# Mutating a minibinder against a Flavobacterium YdhG-like protein

The target was a YdhG-like domain-containing protein from Flavobacterium.

Target sequence: MSNPQKIKFKSVADFLKSLPSGEWEIVELLRELIFETVPEVNERLAYNVPFFYRNRRLAFIWPASVPWGNIKEGVALGFMHGNALLEMGAKPGSKVVRIVFKSVAEVDRDLVRQLLYEAVQNDNQFGKA

Starting binder: MTEEEVIELLESLSPEEKEEVYDQLDMGIDLVEDIGQLMFFIKDVPFILRKEGDFYIIEDEDGTPIITVPAEDFLDFILEIARN

The two are predicted to dock like this:
């Protein structure tokens, strides 16, 4: 049973426990890819879902079972500062872009690594270097 | 919940808790344009952030408006919450 949206998760571990198995598998794969590709990220909850911080907020994972993510099924991987591989559908003036996966099979690992690499490059603009 | 009660809740926050509220509302500026409306938390209490025209609206969990801020003033509003 998913968490009622009214209850704030205390930790990423609590968030993970709340997920249906189909979403859990996708979320864990995406988390694995994020930590492998960008080992310096800091993961913490915002809006009851994982956000990943480096210089600023660079990415998030939003499963459909956590409401208010504007998806009906699956798990969104989102980027806070654009991503050229995804921007063909981006709204004018919006920097947030997302890709939605409905199963583990839909997760192209090489594509996700490329998306994350670009996210890091975009995030570098907020760094001291 | 009334605006005064929300202000009292905000005043009860530790510096770390104020930063968490600031972080949510600051990123909400970008997210609300994509998502439409967002449920965020002040401590363990849920609220809704949405944008209507040139206003950001903070609502209770039932969708009743509590605080309405002109979009041009919203950044100053959230900085004031988190930093003071």

All structures and binding effects here are model predictions, and experiments might show otherwise.

## Step 1: M27D

The call for M27D was that predicted binding went sharply down. M27, on the binder's helix 2, had rested against target A46, Y47, F51 and R57, and the mutant could not be placed reliably. A short, charged aspartate probably made a poor substitute for methionine against those aromatic rings.

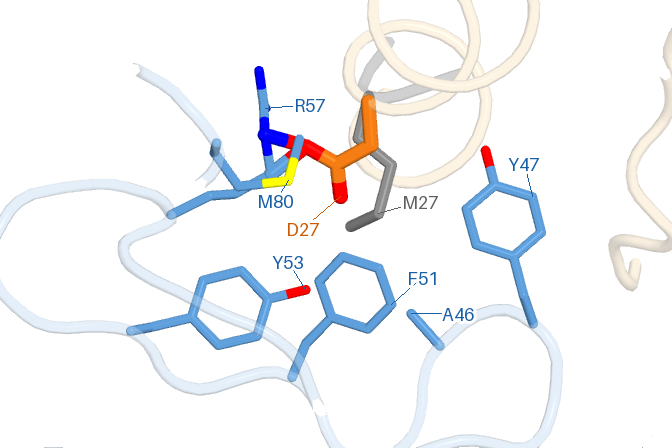
Binder mutation M27D, with the old side chain gray, the new one orange, and target residues including Y47, F51 and R57 blue. The close-ups each come from a single predicted structure, whose polar contacts are dashed; a bond that most other predictions lack is treated as absent in the text.

## Step 2: F41V

The predicted effect of F41V was unfavorable for binding. On binder strand 1, F41 had lain against target K8 and N48; with valine, no dependable binding arrangement emerged. The smaller side chain probably could not cover the same surface.

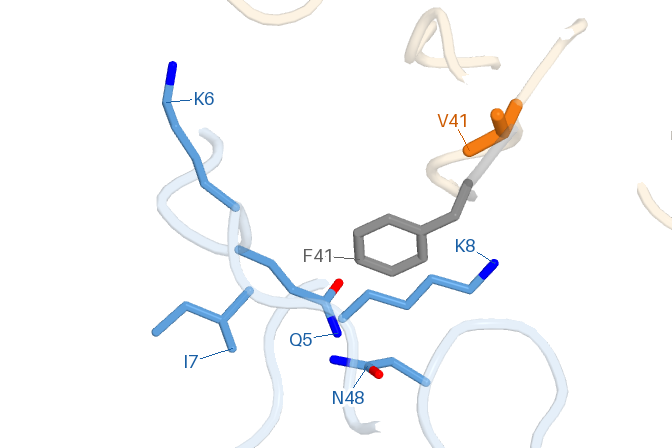
F41V beside target K6, I7, K8 and N48.

## Step 3: D34E

For D34E, the computed call was better. Aspartate on binder helix 2 had touched target V96 and formed a salt bridge with target R98. Glutamate kept both interactions and also packed against R98, plausibly thanks to its extra methylene. This design became the incumbent.

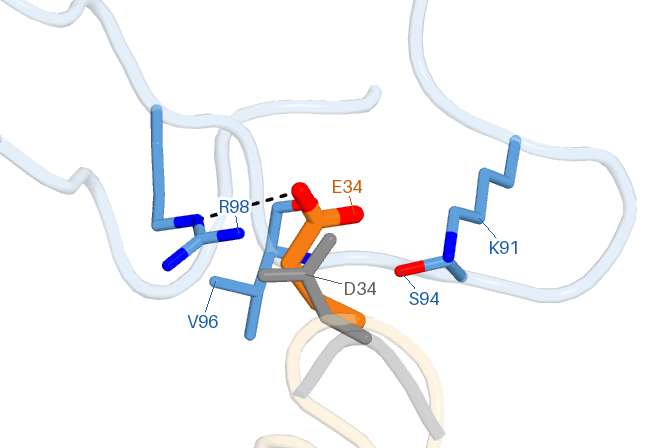
D34E with target K91, V96 and R98.

## Step 4: D23Y and F41D

Consider D23Y with F41D, which greatly worsened predicted binding and left the complex uncertain. On binder helix 2, D23 had formed salt bridges with target R44 and R57 and a hydrogen bond with Y53. Binder F41 had covered target K6, K8 and N48. Losing either the charge pairing or the aromatic packing could have been responsible.

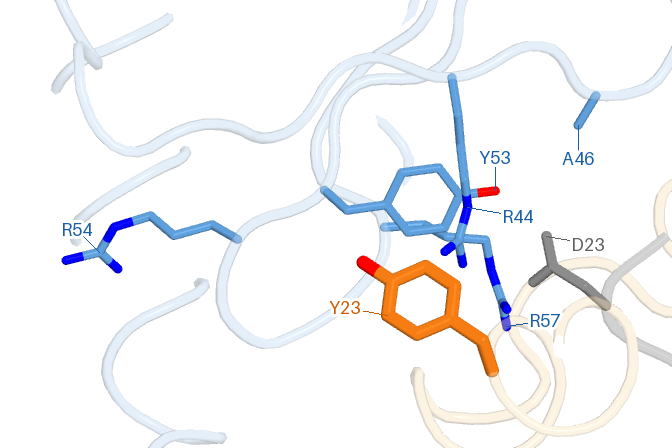
D23Y, laid onto the earlier design's pose, near target R44, Y53 and R57.

## Step 5: M27D and D73L

With M27D and D73L, predicted binding went far down, and the binder found no convincing placement. D73, on binder helix 3, had made no lasting contact with the target. Given step 1, losing the methionine was the likelier cause.

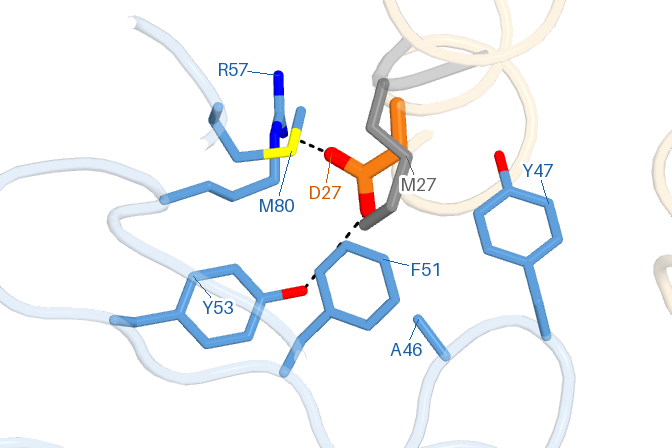
M27D near target A46, Y47, F51 and R57.

## Step 6: D30A

The modelled effect of D30A was unfavorable. D30, on binder helix 2, had only grazed target M80, K95 and V96. Alanine no longer reached K95, and binder E34 stopped packing against target R98. An acid near that lysine may have helped electrostatically despite the light contact.

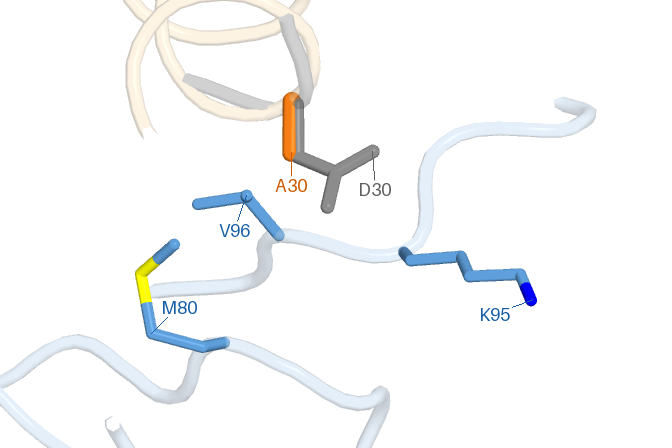
D30A with target M80, K95 and V96.

## Step 7: L31V

For L31V, the prediction was far worse, with no trustworthy bound structure. From binder helix 2, L31 had nestled among target Y47, F51, F60, M80 and V96. Valine is also hydrophobic, but it is shorter and less suited to helices, so it may have underfilled this patch or unsettled the helix.

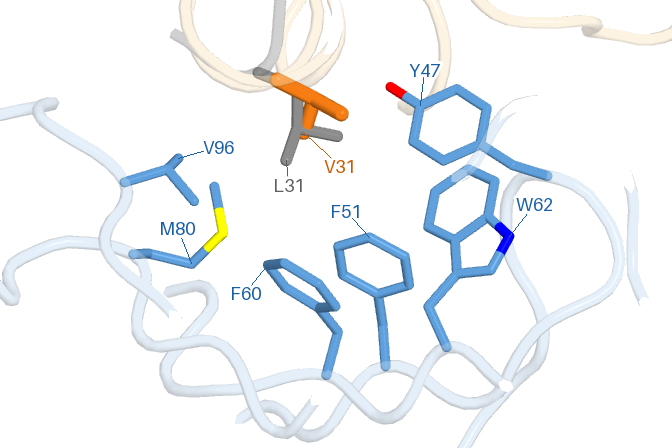
L31V among target Y47, F51, F60, M80 and V96.

## Step 8: I35T and Q37K

Consider I35T with Q37K, which left predicted binding about the same. On binder helix 2, threonine kept isoleucine's contact with target G69 but lost the packing against W62 and a backbone hydrogen bond to N70. In the following binder loop, lysine leaned on target W68 as glutamine had. The contacts did not explain why the losses were tolerated, and neither mutation was kept.

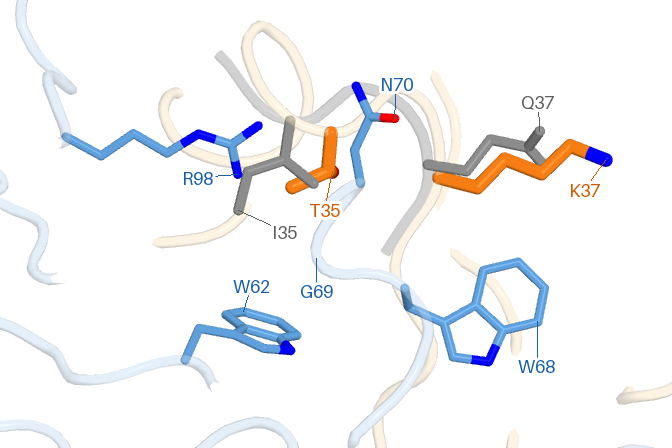
I35T and Q37K near target W62, W68, G69 and N70.

## Step 9: I35M and E61S

The call for I35M with E61S was that predicted binding went up. Binder M35 retained target W62 and G69 and also reached F60, although the backbone hydrogen bond to target N70 now came from binder E34. In a binder loop, S61 rested against target K6, while binder D62 took over the salt bridge from E61 and binder P46 also met that lysine.

Binder D23 lost its bridge to target R44, and binder I48 left target W68. Methionine's reach or the rearrangement around K6 may have outweighed these losses, but neither mutation was tested alone. Both entered the incumbent.

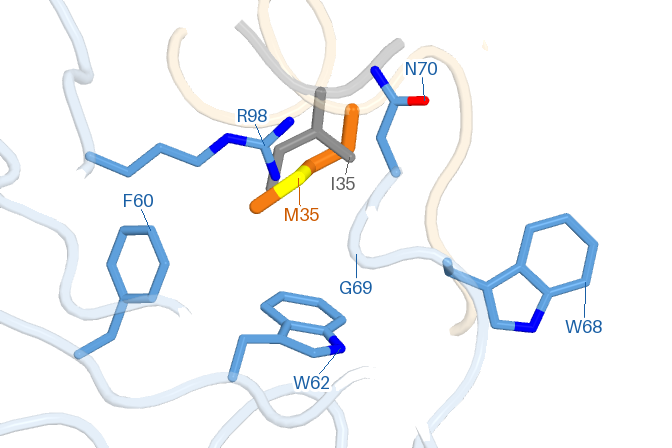
I35M with target F60, W62, G69 and N70.

## Step 10: Q37P

The computed effect of Q37P was favorable for binding. Proline lay against target W68, as glutamine had. Binder D23 regained target R44 and binder I48 regained W68, while binder E34 lost its hydrogen bond to target N70. Proline restricts the backbone and may have held the loop in a suitable shape. It was carried forward.

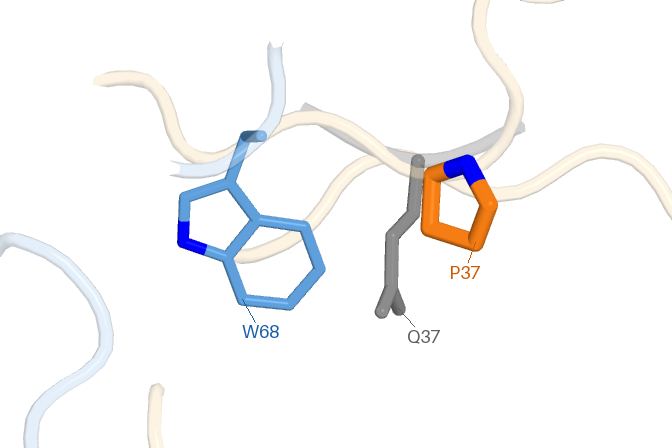
Q37P beside target W68.

## Step 11: M27D and K43E

For M27D with K43E, the modelled call was much worse. Binder D27 formed a salt bridge with target R57 and touched M80, but gave up A46, Y47 and F51. Binder D23 also lost target Y53. In a binder loop, E43 only brushed target K8, where K43 had made a backbone hydrogen bond. M27D could plausibly account for the drop, leaving the effect of K43E unknown.

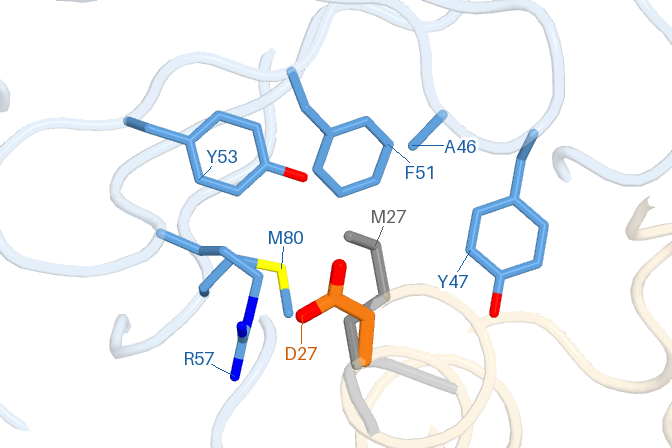
M27D with target Y47, F51, Y53, R57 and M80.

## Step 12: D62N

Consider D62N, which made little difference to predicted binding. This binder loop residue exchanged its salt bridge with target K6 for a hydrogen bond, suggesting that a neutral polar partner sufficed. The incumbent kept D62.

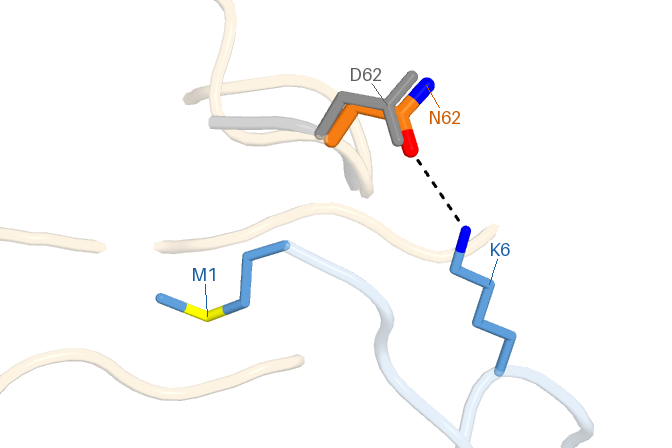
D62N near target M1 and K6.

## Step 13: M27D

With M27D alone on the updated incumbent, computed binding went steeply down. Binder D27 touched target F51, paired with R57 and hydrogen-bonded to Y53, while binder G28 gained a backbone hydrogen bond to target Y47. However, methionine's packing against target A46 and Y47 vanished, and binder D23 lost Y53. The new polar contacts apparently could not repay those losses.

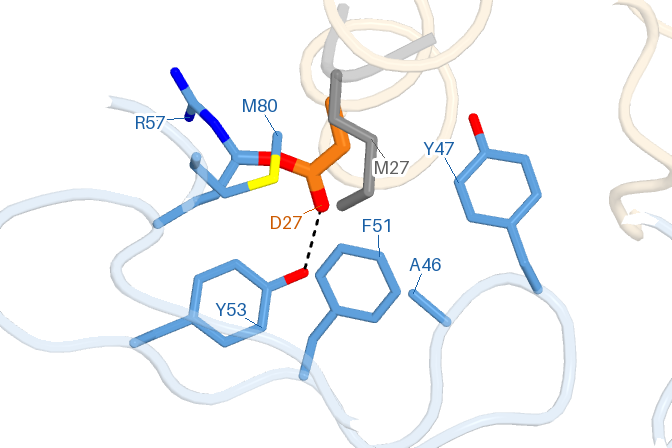
M27D among target A46, Y47, F51, Y53 and R57.

## Step 14: M39L

The predicted effect of M39L was neutral. On binder strand 1, methionine had spanned target Q5, K6 and W68, whereas leucine touched only W68. Binder M35 gained target R98, and binder L31 lost target F51 and M80. These shifts may have been minor or offsetting, and the incumbent stood.

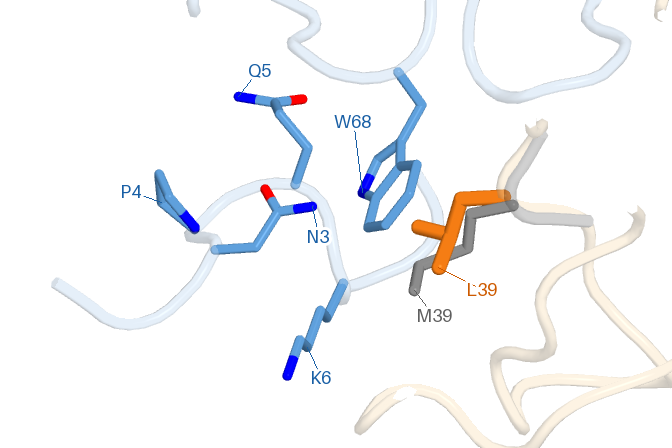
M39L beside target Q5, K6 and W68.

## Step 15: L31E

For L31E, the computed call was far worse, and the binder's placement became unreliable. Leucine had filled the hydrophobic patch around target Y47, F51 and F60, where burying a carboxylate probably cost too much.

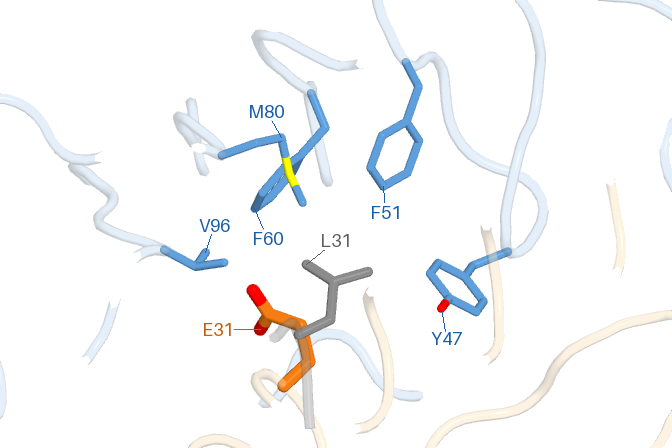
L31E with target Y47, F51, F60, M80 and V96.

## Step 16: D26R and M39L

Consider D26R with M39L, which severely weakened predicted binding. On binder helix 2, D26 had formed a salt bridge with target R57, which the new arginine scarcely contacted. Binder L39 retained only target Q5. Since M39L alone had been neutral, D26R was the likely cause, presumably by replacing attraction with repulsion.

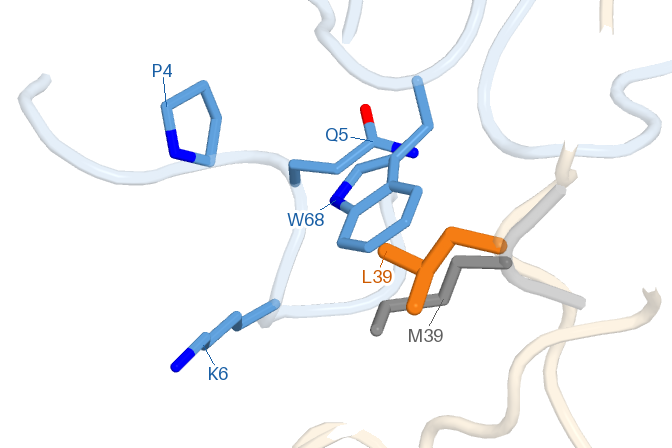
M39L near target P4, Q5, K6 and W68.

## Step 17: M39L and V69L

The call for M39L with V69L was that predicted binding stayed flat. Binder L39 again kept only target W68, and position 69, on binder strand 4, made no persistent target contact with either side chain. The shifts of step 14 recurred, while binder M35 also met target I71 and binder S61 made a backbone hydrogen bond to target K6. These additions brought no evident benefit, and neither mutation was kept.

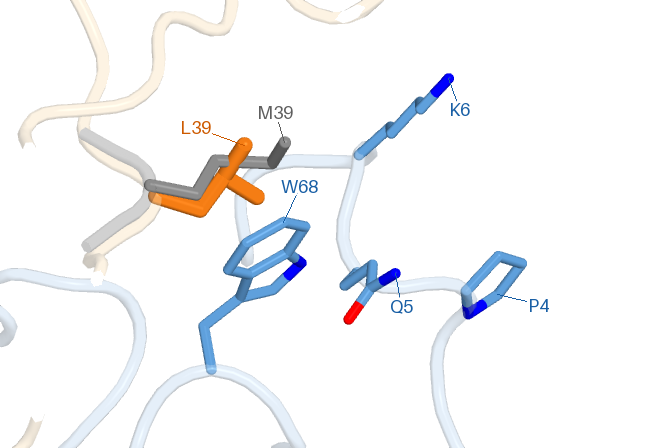
M39L with target Q5, K6 and W68.

## The final design: D34E, I35M, Q37P and E61S

The incumbent from step 10 was the best overall, with a confidently modelled interface and far better predicted binding than the start.

Final binder: MTEEEVIELLESLSPEEKEEVYDQLDMGIDLVEEMGPLMFFIKDVPFILRKEGDFYIIEDSDGTPIITVPAEDFLDFILEIARN

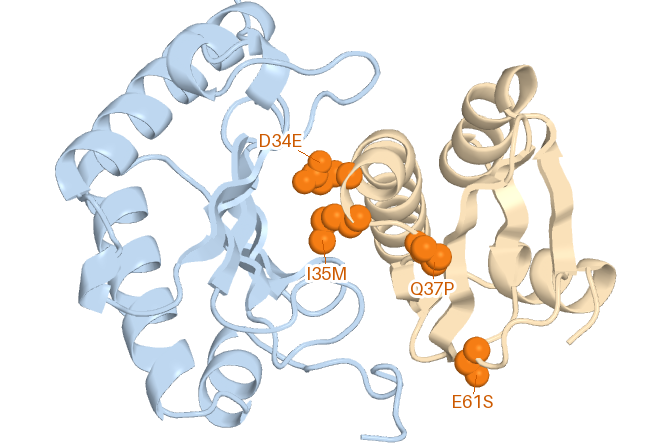
The final complex, with the target pale blue, the binder pale orange and side chains that differ from the start as orange spheres.

## What this target wants from a binder

The predictions favored a hydrophobic center on binder helix 2, with M27 and L31 against the target surface around Y47 and F51. An acid at either position, or the shorter valine at 31, was very costly. On binder strand 1, they preferred phenylalanine to valine at 41, beside target K8 and N48.

Around that center, they favored binder acids facing target bases: D26 at R57, D30 near K95, and glutamate over aspartate at 34, which paired with R98 and finally K91 too. Binder D23, at target R44 and R57, fit this pattern but was never mutated alone. Removing or reversing these charges looked best avoided.

Proline was favored at binder position 37, against target W68, while binder M35 and S61 were supported only as a pair. The binder had more freedom at 39 and 62, where leucine and asparagine, respectively, left predicted binding about unchanged.